# Round by Round: A Nanobody Against a Bacillota GRAM Domain-Containing Protein

The target is a GRAM domain-containing protein from Bacillota, and the binder is a nanobody. Both are numbered sequentially along the chains shown.

Target sequence: MKSFVCSLCHNGILGGGLYLDSQSLTYKANKLTVDKKYRNLVLPMQEIKEISWKWVVFPIATVNMKNGELYKFVIFNKSRFAKWFQEYSR

Starting nanobody: QVQLVESGGGLVQAGGSLRLSCAASGFTISNKFNAWYRQAPGKEREWVAAIASGDGITRYADSVKGRFTISRDNAKNTVYLQMNSLKPEDTAVYYCNVYDFGSDGDEITYWGQGTQVTVSA

In silico complex, binder last:
Amino acid sequence: MKSFVCSLCHNGILGGGLYLDSQSLTYKANKLTVDKKYRNLVLPMQEIKEISWKWVVFPIATVNMKNGELYKFVIFNKSRFAKWFQEYSR
Amino acid sequence: QVQLVESGGGLVQAGGSLRLSCAASGFTISNKFNAWYRQAPGKEREWVAAIASGDGITRYADSVKGRFTISRDNAKNTVYLQMNSLKPEDTAVYYCNVYDFGSDGDEITYWGQGTQVTVSA
Repeated sequence: MKSFVCSLCHNGILGGGLYLDSQSLTYKANKLTVDKKYRNLVLPMQEIKEISWKWVVFPIATVNMKNGELYKFVIFNKSRFAKWFQEYSR
Repeated sequence: QVQLVESGGGLVQAGGSLRLSCAASGFTISNKFNAWYRQAPGKEREWVAAIASGDGITRYADSVKGRFTISRDNAKNTVYLQMNSLKPEDTAVYYCNVYDFGSDGDEITYWGQGTQVTVSA
């Protein structure tokens, strides 16, 4: 399991942790004031279609799910995340 | 309702220091990205520094790294840019910028009107 400092881009930029292993990509919010649905967001690796990147002063990942849902994260160490995401996704 | 007001600009000699402030009203800045940009005459606006939401991870343009420090006071809802060892090439209008995201992940951007910094040789 690899961990990353991240924020979820949803009604603000919500600080948290992002945890990656072969089964899932999991976001855990730092604060209880985050909406319940997003406090512990588990994205199964098999349901992730792709991740795309945009630079907005920090790297923004858009996680595109097979069902069409989109989740946006700030992932401060883009290169390290991309490396391990590739390793765990194959 | 939403406003970003920059202050602290002025004329300073090379090697001097200035501290810029960006006071936000109408929204809370602590859960948003805050950044400084600058635009010199005849040049494109360029990014200078950014501070992330929450714990405040910072990033700097190479041209200012080691000389400028971005910080945020969440209680005062204010972002600062401490500029040390100023050079004539730092002469520009400095803009405060806030990035936010809506519930659908759409980008929301706010800009201040800018404050002039002039560094004389």

Nobody measured binding here: the structures and the effects of every substitution are the output of a prediction model.

## 1. G54D in CDR2

The first substitution replaced the glycine at position 54 of the binder, in CDR2, with aspartate. G54D is predicted to boost binding, and it was carried forward as the incumbent, the design that later rounds had to beat.

G54 had no lasting contact with the target. In the model, D54 reached the target's G15, where its side chain hydrogen-bonded to the backbone and rested against the residue. A likely reason for the gain is that a polar, charged side chain can use an exposed backbone group that glycine, having no side chain, cannot.

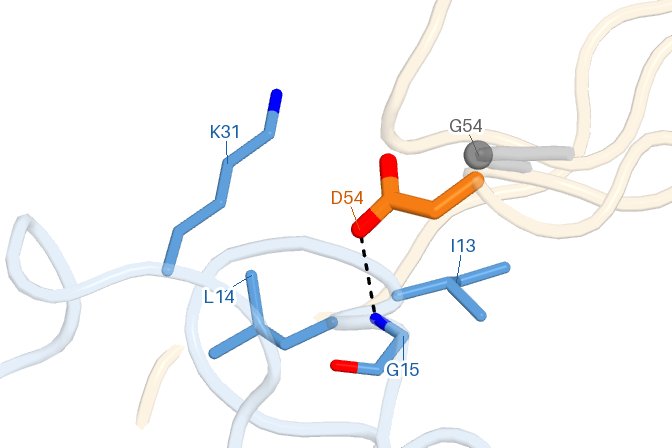
Close-up of G54D with target residues I13, L14, G15 and K31; the old side chain is gray, the new one orange and the target's residues blue. Only one of the repeated predictions is pictured each time, with dashes for its possible hydrogen bonds; only those that persist from model to model count as bonds in the text.

## 2. I51M in CDR2

Next, the isoleucine at position 51, also in CDR2, became methionine. The model expects this to be beneficial, so I51M joined G54D in the incumbent.

The contacts do not account for the gain. I51 had only a marginal touch on the target's F58, and M51 had much the same. Elsewhere, the new model even lost two interactions: the hydrogen bond from D54 to the backbone of G15, and the contact between the binder's F101 and the target's K72. Methionine is as greasy as isoleucine but more flexible, which may suit this spot, though nothing at the interface confirms it.

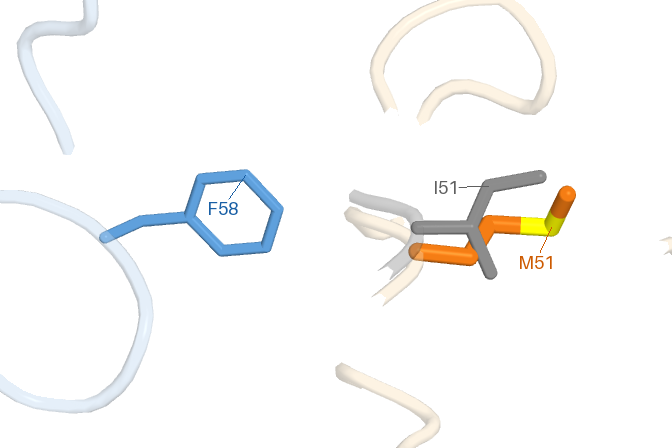
Close-up of I51M with target residue F58.

## 3. A52I in CDR2

Position 52 lies in CDR2, where the small A52 sat against two aromatic residues of the target, F58 and F76. Changing it to isoleucine is predicted to diminish binding, and the incumbent stayed as it was.

I52 kept both aromatic contacts, so the loss did not come from missing them. The neighbors fared less well: the binder's F33 lost its contacts with I60 and V74, and A50 lost V57. D54 gained several interactions with the target's I13, L14 and G15, but these evidently did not compensate. The likely problem is size, with the bulkier side chain disturbing the hydrophobic contacts around it.

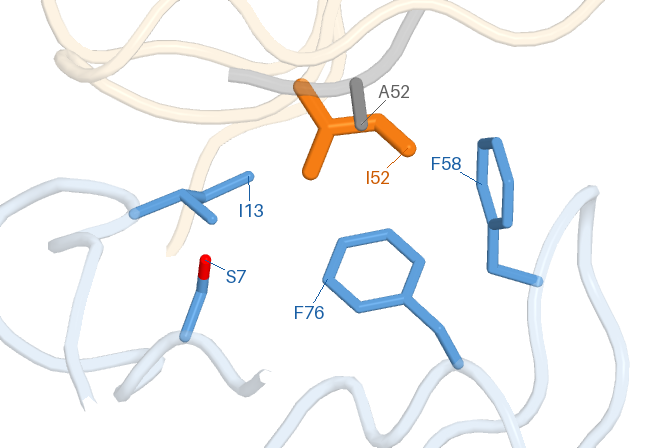
Close-up of A52I with target residues S7, I13, F58 and F76.

## 4. D100E in CDR3

D100 sits in CDR3, next to the heavily used F101, and made only faint contact with the target's G12 and I13. Replacing it with glutamate, which has the same charge on a slightly longer side chain, is predicted to be strongly deleterious. The substitution was dropped.

E100 still grazed I13 but no longer G12. Elsewhere, the binder's S53 lost a hydrogen bond to the target's S7, while D55 gained a contact with F76. These are small changes for so large a predicted loss, and they do not explain it. Charge cannot be the reason, since it did not change; the extra length may be.

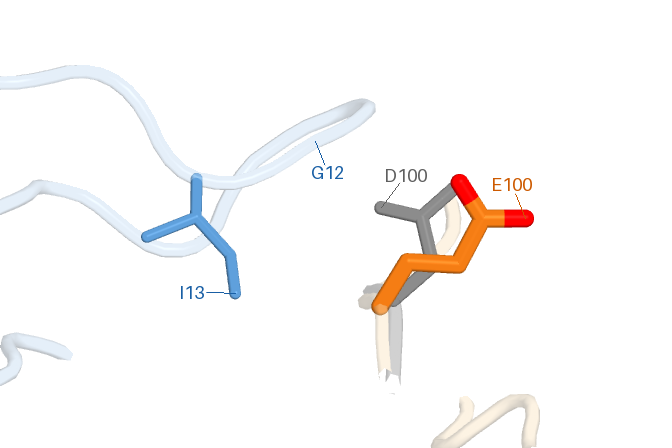
Close-up of D100E with target residues G12 and I13.

## 5. Y99D in CDR3

One position earlier in CDR3, Y99 lay against two valines of the target, V56 and V57. The substitution to aspartate is expected to diminish binding greatly, and the incumbent was kept.

D99 stayed near the valines but made only slight contact with them and with I13. The damage extended to F33, which lost V57 and I60, and to S53, which lost its hydrogen bond to S7. The chemistry offers a plausible reason: a broad aromatic ring can cover greasy valines, whereas a short, charged side chain gives them little and pays a price for sitting beside them.

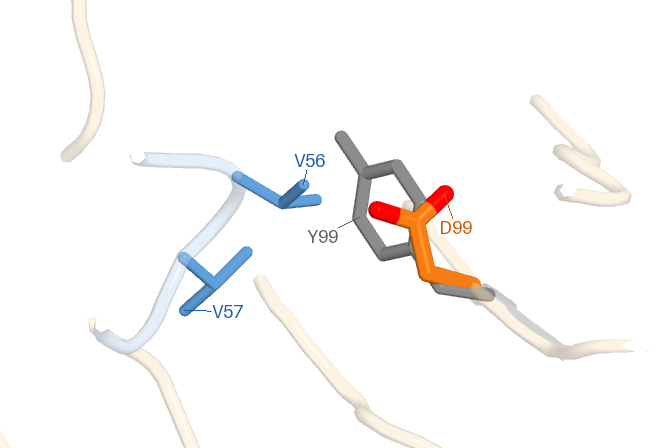
Close-up of Y99D with target residues V56 and V57.

## 6. R59K in CDR2

R59, toward the end of CDR2, rested against the target's W55 and F58, and its side chain hydrogen-bonded to the backbone of V57. Swapping it for lysine is predicted to be deleterious, and R59 was retained.

K59 kept the hydrogen bond and the contact with F58 but lost W55. F33 also lost V57 and I60, while N31 and F101 picked up contacts with L14 and K72. Both side chains are positively charged, so charge alone is evidently not enough. Arginine's flat, wide end group probably suits the aromatic W55 better than lysine's narrow one.

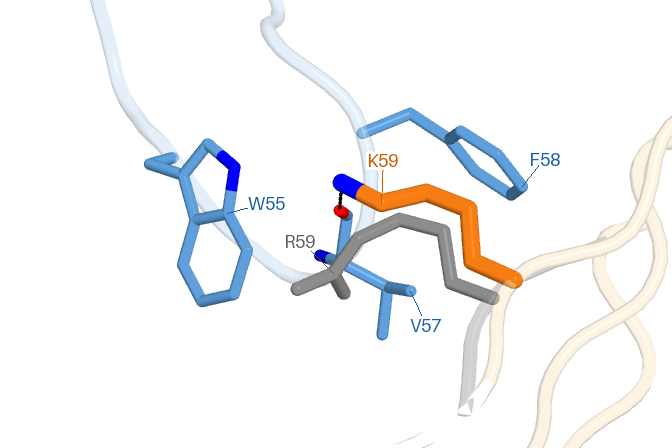
Close-up of R59K with target residues W55, V57 and F58.

## 7. G102T in CDR3

G102, in CDR3, met the target through its backbone, which paired with the backbone of N11. Threonine at this position is predicted to be neutral, and with no gain to show, it was not carried forward.

T102 kept the same backbone pairing with N11, and no other contact changed. That fits the outcome: the interaction belongs to the backbone, and a modest, partly polar side chain seems to be tolerated without adding anything.

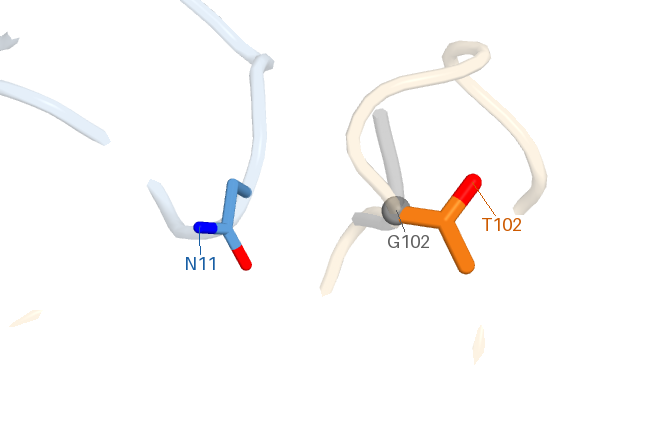
Close-up of G102T with target residue N11.

## 8. S53A in CDR2

The side chain of S53, in CDR2, formed two hydrogen bonds, one to S7 and one to the backbone of I13, and also rested against I13. Replacing the serine with alanine is predicted to weaken binding, and S53 stayed.

A53 still touched I13, but both hydrogen bonds were gone, as they must be when the hydroxyl group is removed. The backbone pairing between the binder's N31 and I13 disappeared as well. New contacts from S103 to N11 and from E107 to K54 did not make up the difference. The lost hydroxyl is the simplest explanation.

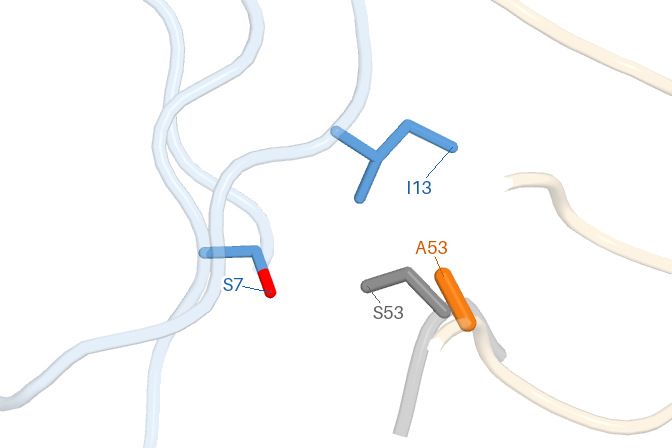
Close-up of S53A with target residues S7 and I13.

## 9. F101S in CDR3

F101, in CDR3, nestled among the target's C9, I13 and I60, while its backbone paired with N11 and G12. The substitution to serine is predicted to be strongly deleterious, and the incumbent was unchanged.

S101 held on to C9, adding a side-chain hydrogen bond to that residue's backbone, and kept the pairing with G12. It lost I13, I60 and the pairing with N11. Y99 moved into contact with I13 and I60, but F33 lost I60 and V57. The inference is that a small, polar side chain cannot replace a large aromatic one among greasy residues, even when it finds a new hydrogen bond.

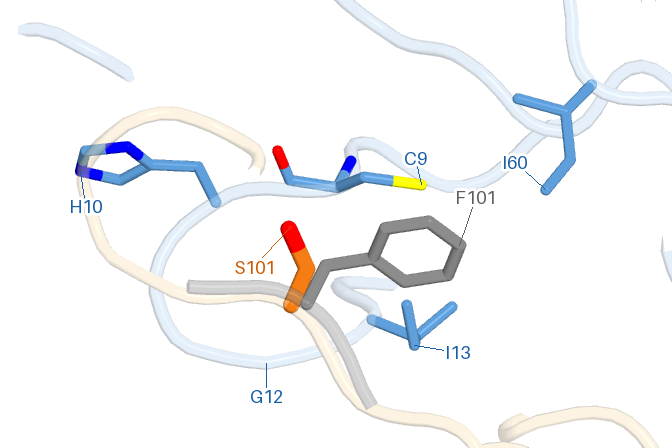
Close-up of F101S with target residues C9, H10, G12, I13 and I60.

## 10. E107L in CDR3

E107, near the end of CDR3, formed a salt bridge with the target's K54. Changing it to leucine is predicted to be beneficial. L107 was carried forward, so the incumbent now held G54D, I51M and E107L.

The salt bridge was lost, and L107 settled against V56 instead. No other contact changed. The model therefore seems to value a greasy contact with valine above the charge pair at this position, perhaps because the charged groups no longer have to give up water to meet.

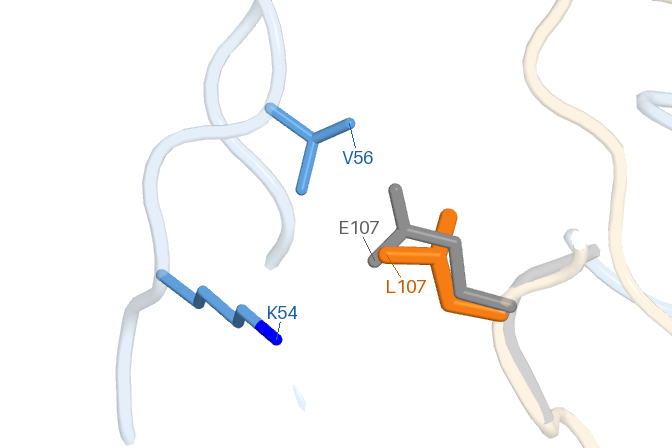
Close-up of E107L with target residues K54 and V56.

## 11. A52I in CDR2, on the new incumbent

The CDR2 substitution from round 3 now came up against a background that included L107. A52I is again predicted to diminish binding, this time by a large margin, and A52 remained.

I52 was modeled differently here. It kept F58, lost F76, and reached I13 and V74. S53, next door, lost both its hydrogen bond to the backbone of I13 and its contact with that residue. Y37 gained V57 and F101 gained K72, without rescuing the design. As before, the added bulk appears to come at the neighbors' expense.

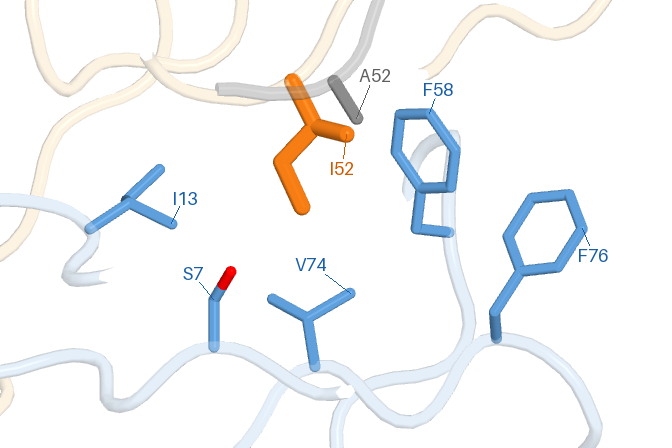
Close-up of A52I with target residues S7, I13, F58, V74 and F76.

## 12. G105D in CDR3

G105, in CDR3, hydrogen-bonded to the target's K72 through its backbone. An aspartate in its place is predicted to be deleterious, so the glycine was kept.

On paper, D105 looked well connected: it kept the backbone hydrogen bond, rested against K72, and gained a hydrogen bond to H10. The only listed loss was a backbone hydrogen bond from S103 to N11. The added contacts thus point the wrong way, and the single loss is thin evidence. One possibility is that this stretch of the loop prefers a residue without a side chain.

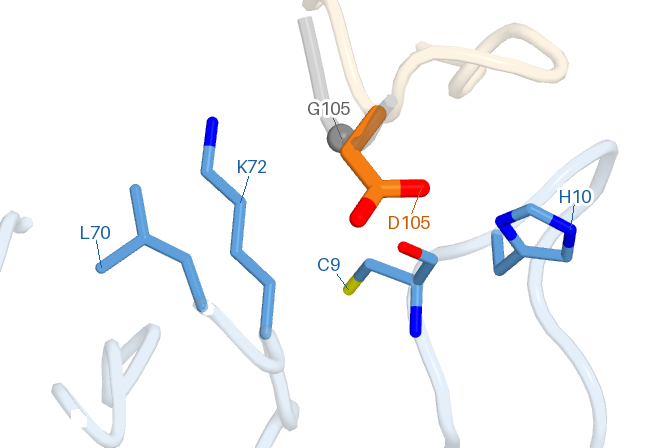
Close-up of G105D with target residues C9, H10, L70 and K72.

## 13. G105A in CDR3

The same glycine was next replaced with alanine, the smallest possible step up in size. This, too, is expected to diminish binding, and G105 stayed in the incumbent.

A105 kept the backbone hydrogen bond to K72 and gained a contact with that residue. The losses lay elsewhere: the backbone pairing of N31 with I13, the contact of F33 with I60, and the hydrogen bond from S53 to the backbone of I13. Gains by Y37 and S103 did not offset them. Since even a methyl group is predicted to cost affinity, size or loop flexibility is a likelier reason than charge.

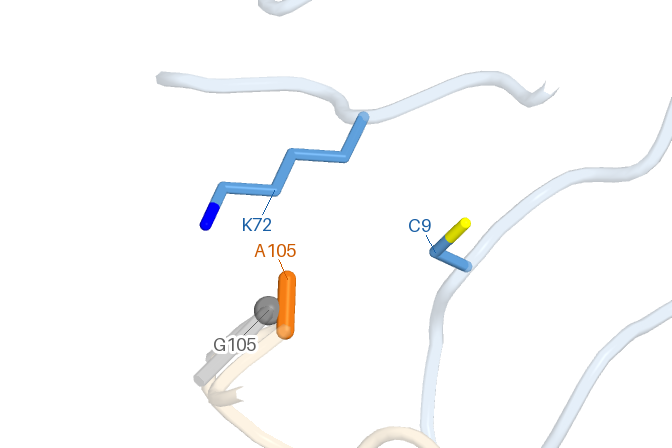
Close-up of G105A with target residues C9 and K72.

## 14. S53R in CDR2

In the current incumbent, the side chain of S53 hydrogen-bonded to the backbone of I13 and touched that residue. Arginine here is predicted to be deleterious, and the serine was retained.

R53 preserved both interactions with I13, but its positive charge came close to the target's K31, which is also positive. Around it, N31 lost its pairing with I13, F33 lost I60, and F101 lost its pairing with N11; Y37 gained V57. Repulsion between like charges is a reasonable explanation, with the side chain's size a possible contributor.

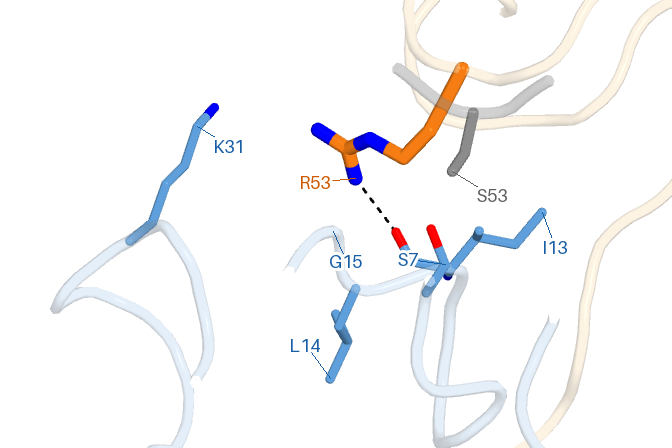
Close-up of S53R with target residues S7, I13, L14, G15 and K31.

## 15. G102D in CDR3

Back at position 102 in CDR3, the glycine whose backbone pairs with N11 was changed to aspartate. The model calls the substitution neutral, and the incumbent was left alone.

D102 kept the backbone pairing, and no contact was gained or lost. As with threonine in round 7, the likely reading is that a fairly small polar side chain does no harm here as long as the backbone interaction survives.

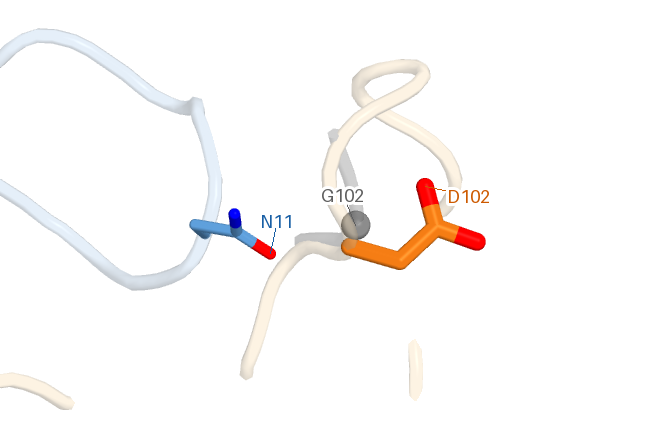
Close-up of G102D with target residue N11.

## 16. G102I in CDR3

A third substitution at position 102 brought in isoleucine. It is predicted to diminish binding, and G102 was kept.

This time the backbone pairing with N11 was lost, leaving I102 with only weak touches on N11 and H10. That sets it apart from threonine and aspartate, which both kept the pairing. A larger, purely greasy side chain probably sits poorly beside these two polar target residues.

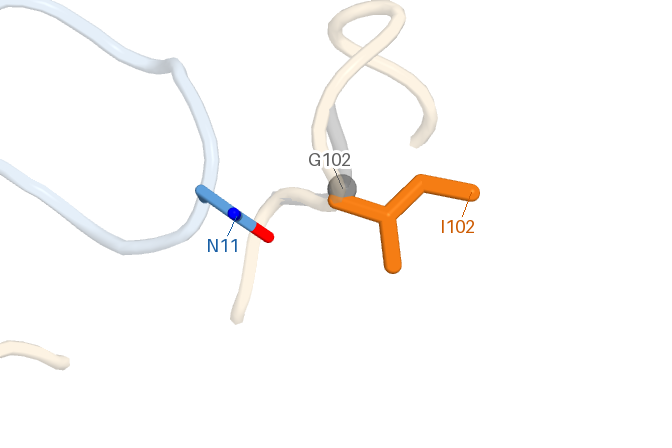
Close-up of G102I with target residue N11.

## 17. F101N in CDR3

F101, the aromatic residue set among C9, I13 and I60, was now replaced with asparagine. The substitution is predicted to be strongly deleterious, and the phenylalanine remained.

The model could not place N101 with any confidence, so there are no new contacts to interpret. The result does agree with round 9: like serine, asparagine is polar and lacks the aromatic bulk that those greasy neighbors appear to favor.

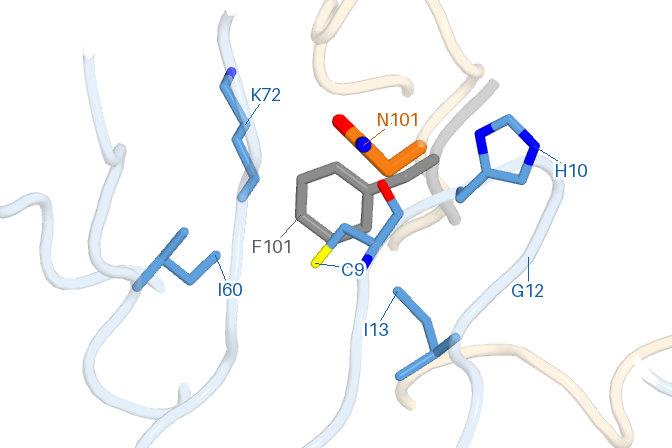
Close-up of F101N with target residues C9, H10, G12, I13, I60 and K72.

## 18. N31I in CDR1

N31, in CDR1, paired backbone to backbone with the target's I13. Replacing it with isoleucine is expected to cut binding sharply, so N31 was kept.

I31 lost the pairing and only skimmed I13. The losses spread to F33 with I60, to the hydrogen bond of S53 to the backbone of I13, and to the pairing of F101 with N11. Although the key interaction came from the backbone, the side chain evidently matters to it. A polar asparagine may simply be better suited to this position than a greasy, bulky isoleucine.

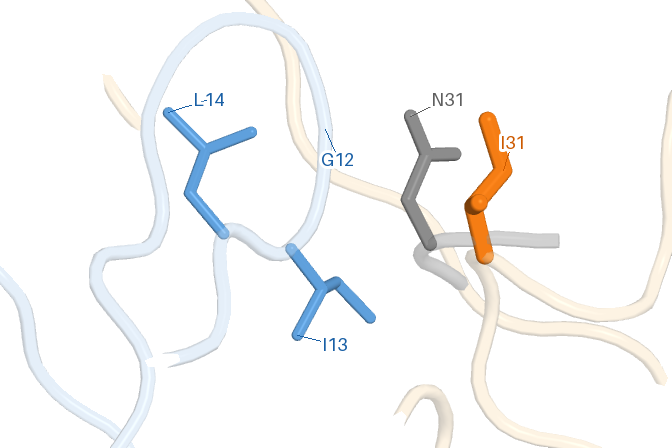
Close-up of N31I with target residues G12, I13 and L14.

## 19. D100L in CDR3

The last substitution returned to D100, the CDR3 residue with only faint contacts to G12 and I13, and made it leucine. It is predicted to be strongly deleterious, and the incumbent stood.

L100 had no lasting contact with the target. S53 lost its hydrogen bond to the backbone of I13, whereas D54 gained a salt bridge with K31 and D55 a hydrogen bond to S7. The contacts again fall short of explaining the size of the effect. Glutamate kept the charge and leucine removed it, yet both are predicted to be costly, so D100 may matter to the loop itself more than to the target.

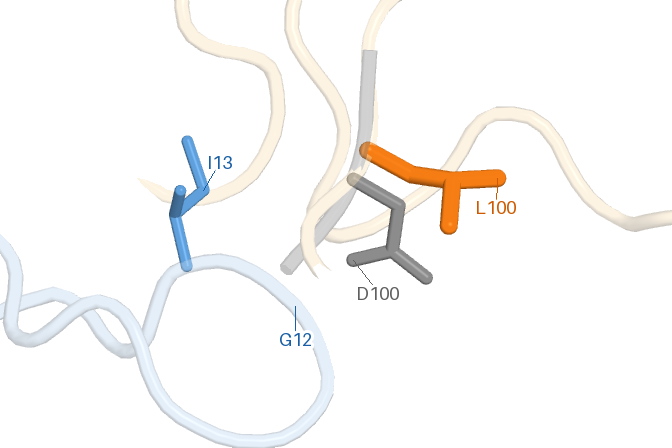
Close-up of D100L with target residues G12 and I13.

## The final design

The best design combines G54D, I51M and E107L, and is predicted to bind far more strongly than the starting nanobody.

Final nanobody: QVQLVESGGGLVQAGGSLRLSCAASGFTISNKFNAWYRQAPGKEREWVAAMASDDGITRYADSVKGRFTISRDNAKNTVYLQMNSLKPEDTAVYYCNVYDFGSDGDLITYWGQGTQVTVSA

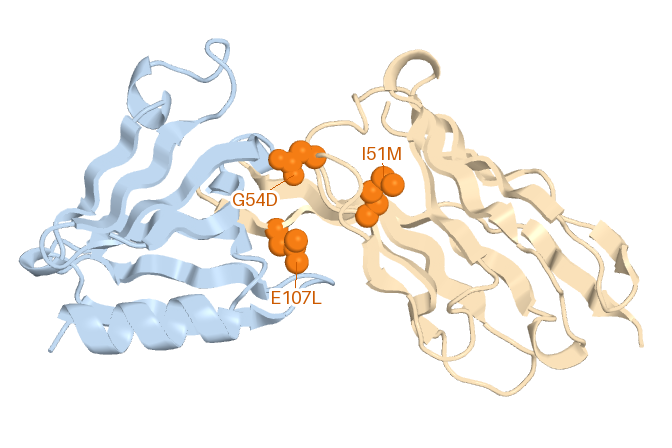
The whole final complex, with the target pale blue, the binder pale orange, and the side chains that differ from the start shown as orange spheres.

## What this target wants from a binder

The predictions favor a greasy core with precise polar contacts around it. In CDR3, F101 fills the space among C9, I13 and I60, and both polar replacements were costly. Y99 covers V56 and V57, where an aspartate fared badly. Position 107 favors leucine against V56 over a glutamate paired with K54. F33 also touches much of the greasy surface, but it was never varied, so its importance is only inferred.

CDR2 needs more careful fitting. Position 52 favors a small alanine facing F58 and F76; isoleucine was worse in both backgrounds. Position 53 favors serine, small enough to fit and able to hydrogen-bond to the backbone of I13; alanine loses that bond, and arginine brings a positive charge near K31. Position 59 favors arginine, which covers W55 as lysine does not. Aspartate at 54 and methionine at 51 are both favored, but with less certain reasons: the contact of D54 with G15 did not persist in later models, and M51 gained no clear contact.

The backbone contacts with the target's I13, N11, G12 and K72 also deserve protection. N31 is best left alone on the evidence of one substitution, and G105 on the evidence of two. Position 102 tolerates threonine or aspartate but not isoleucine, which loses the pairing with N11. D100 should stay as well, even though its contacts do not show why.

What to avoid, then, is polar or charged side chains in place of the CDR3 aromatics, extra bulk at position 52, added positive charge near K31, and any side chain at position 105. New contacts alone are a poor guide: several substitutions gained some and were still predicted to bind less well.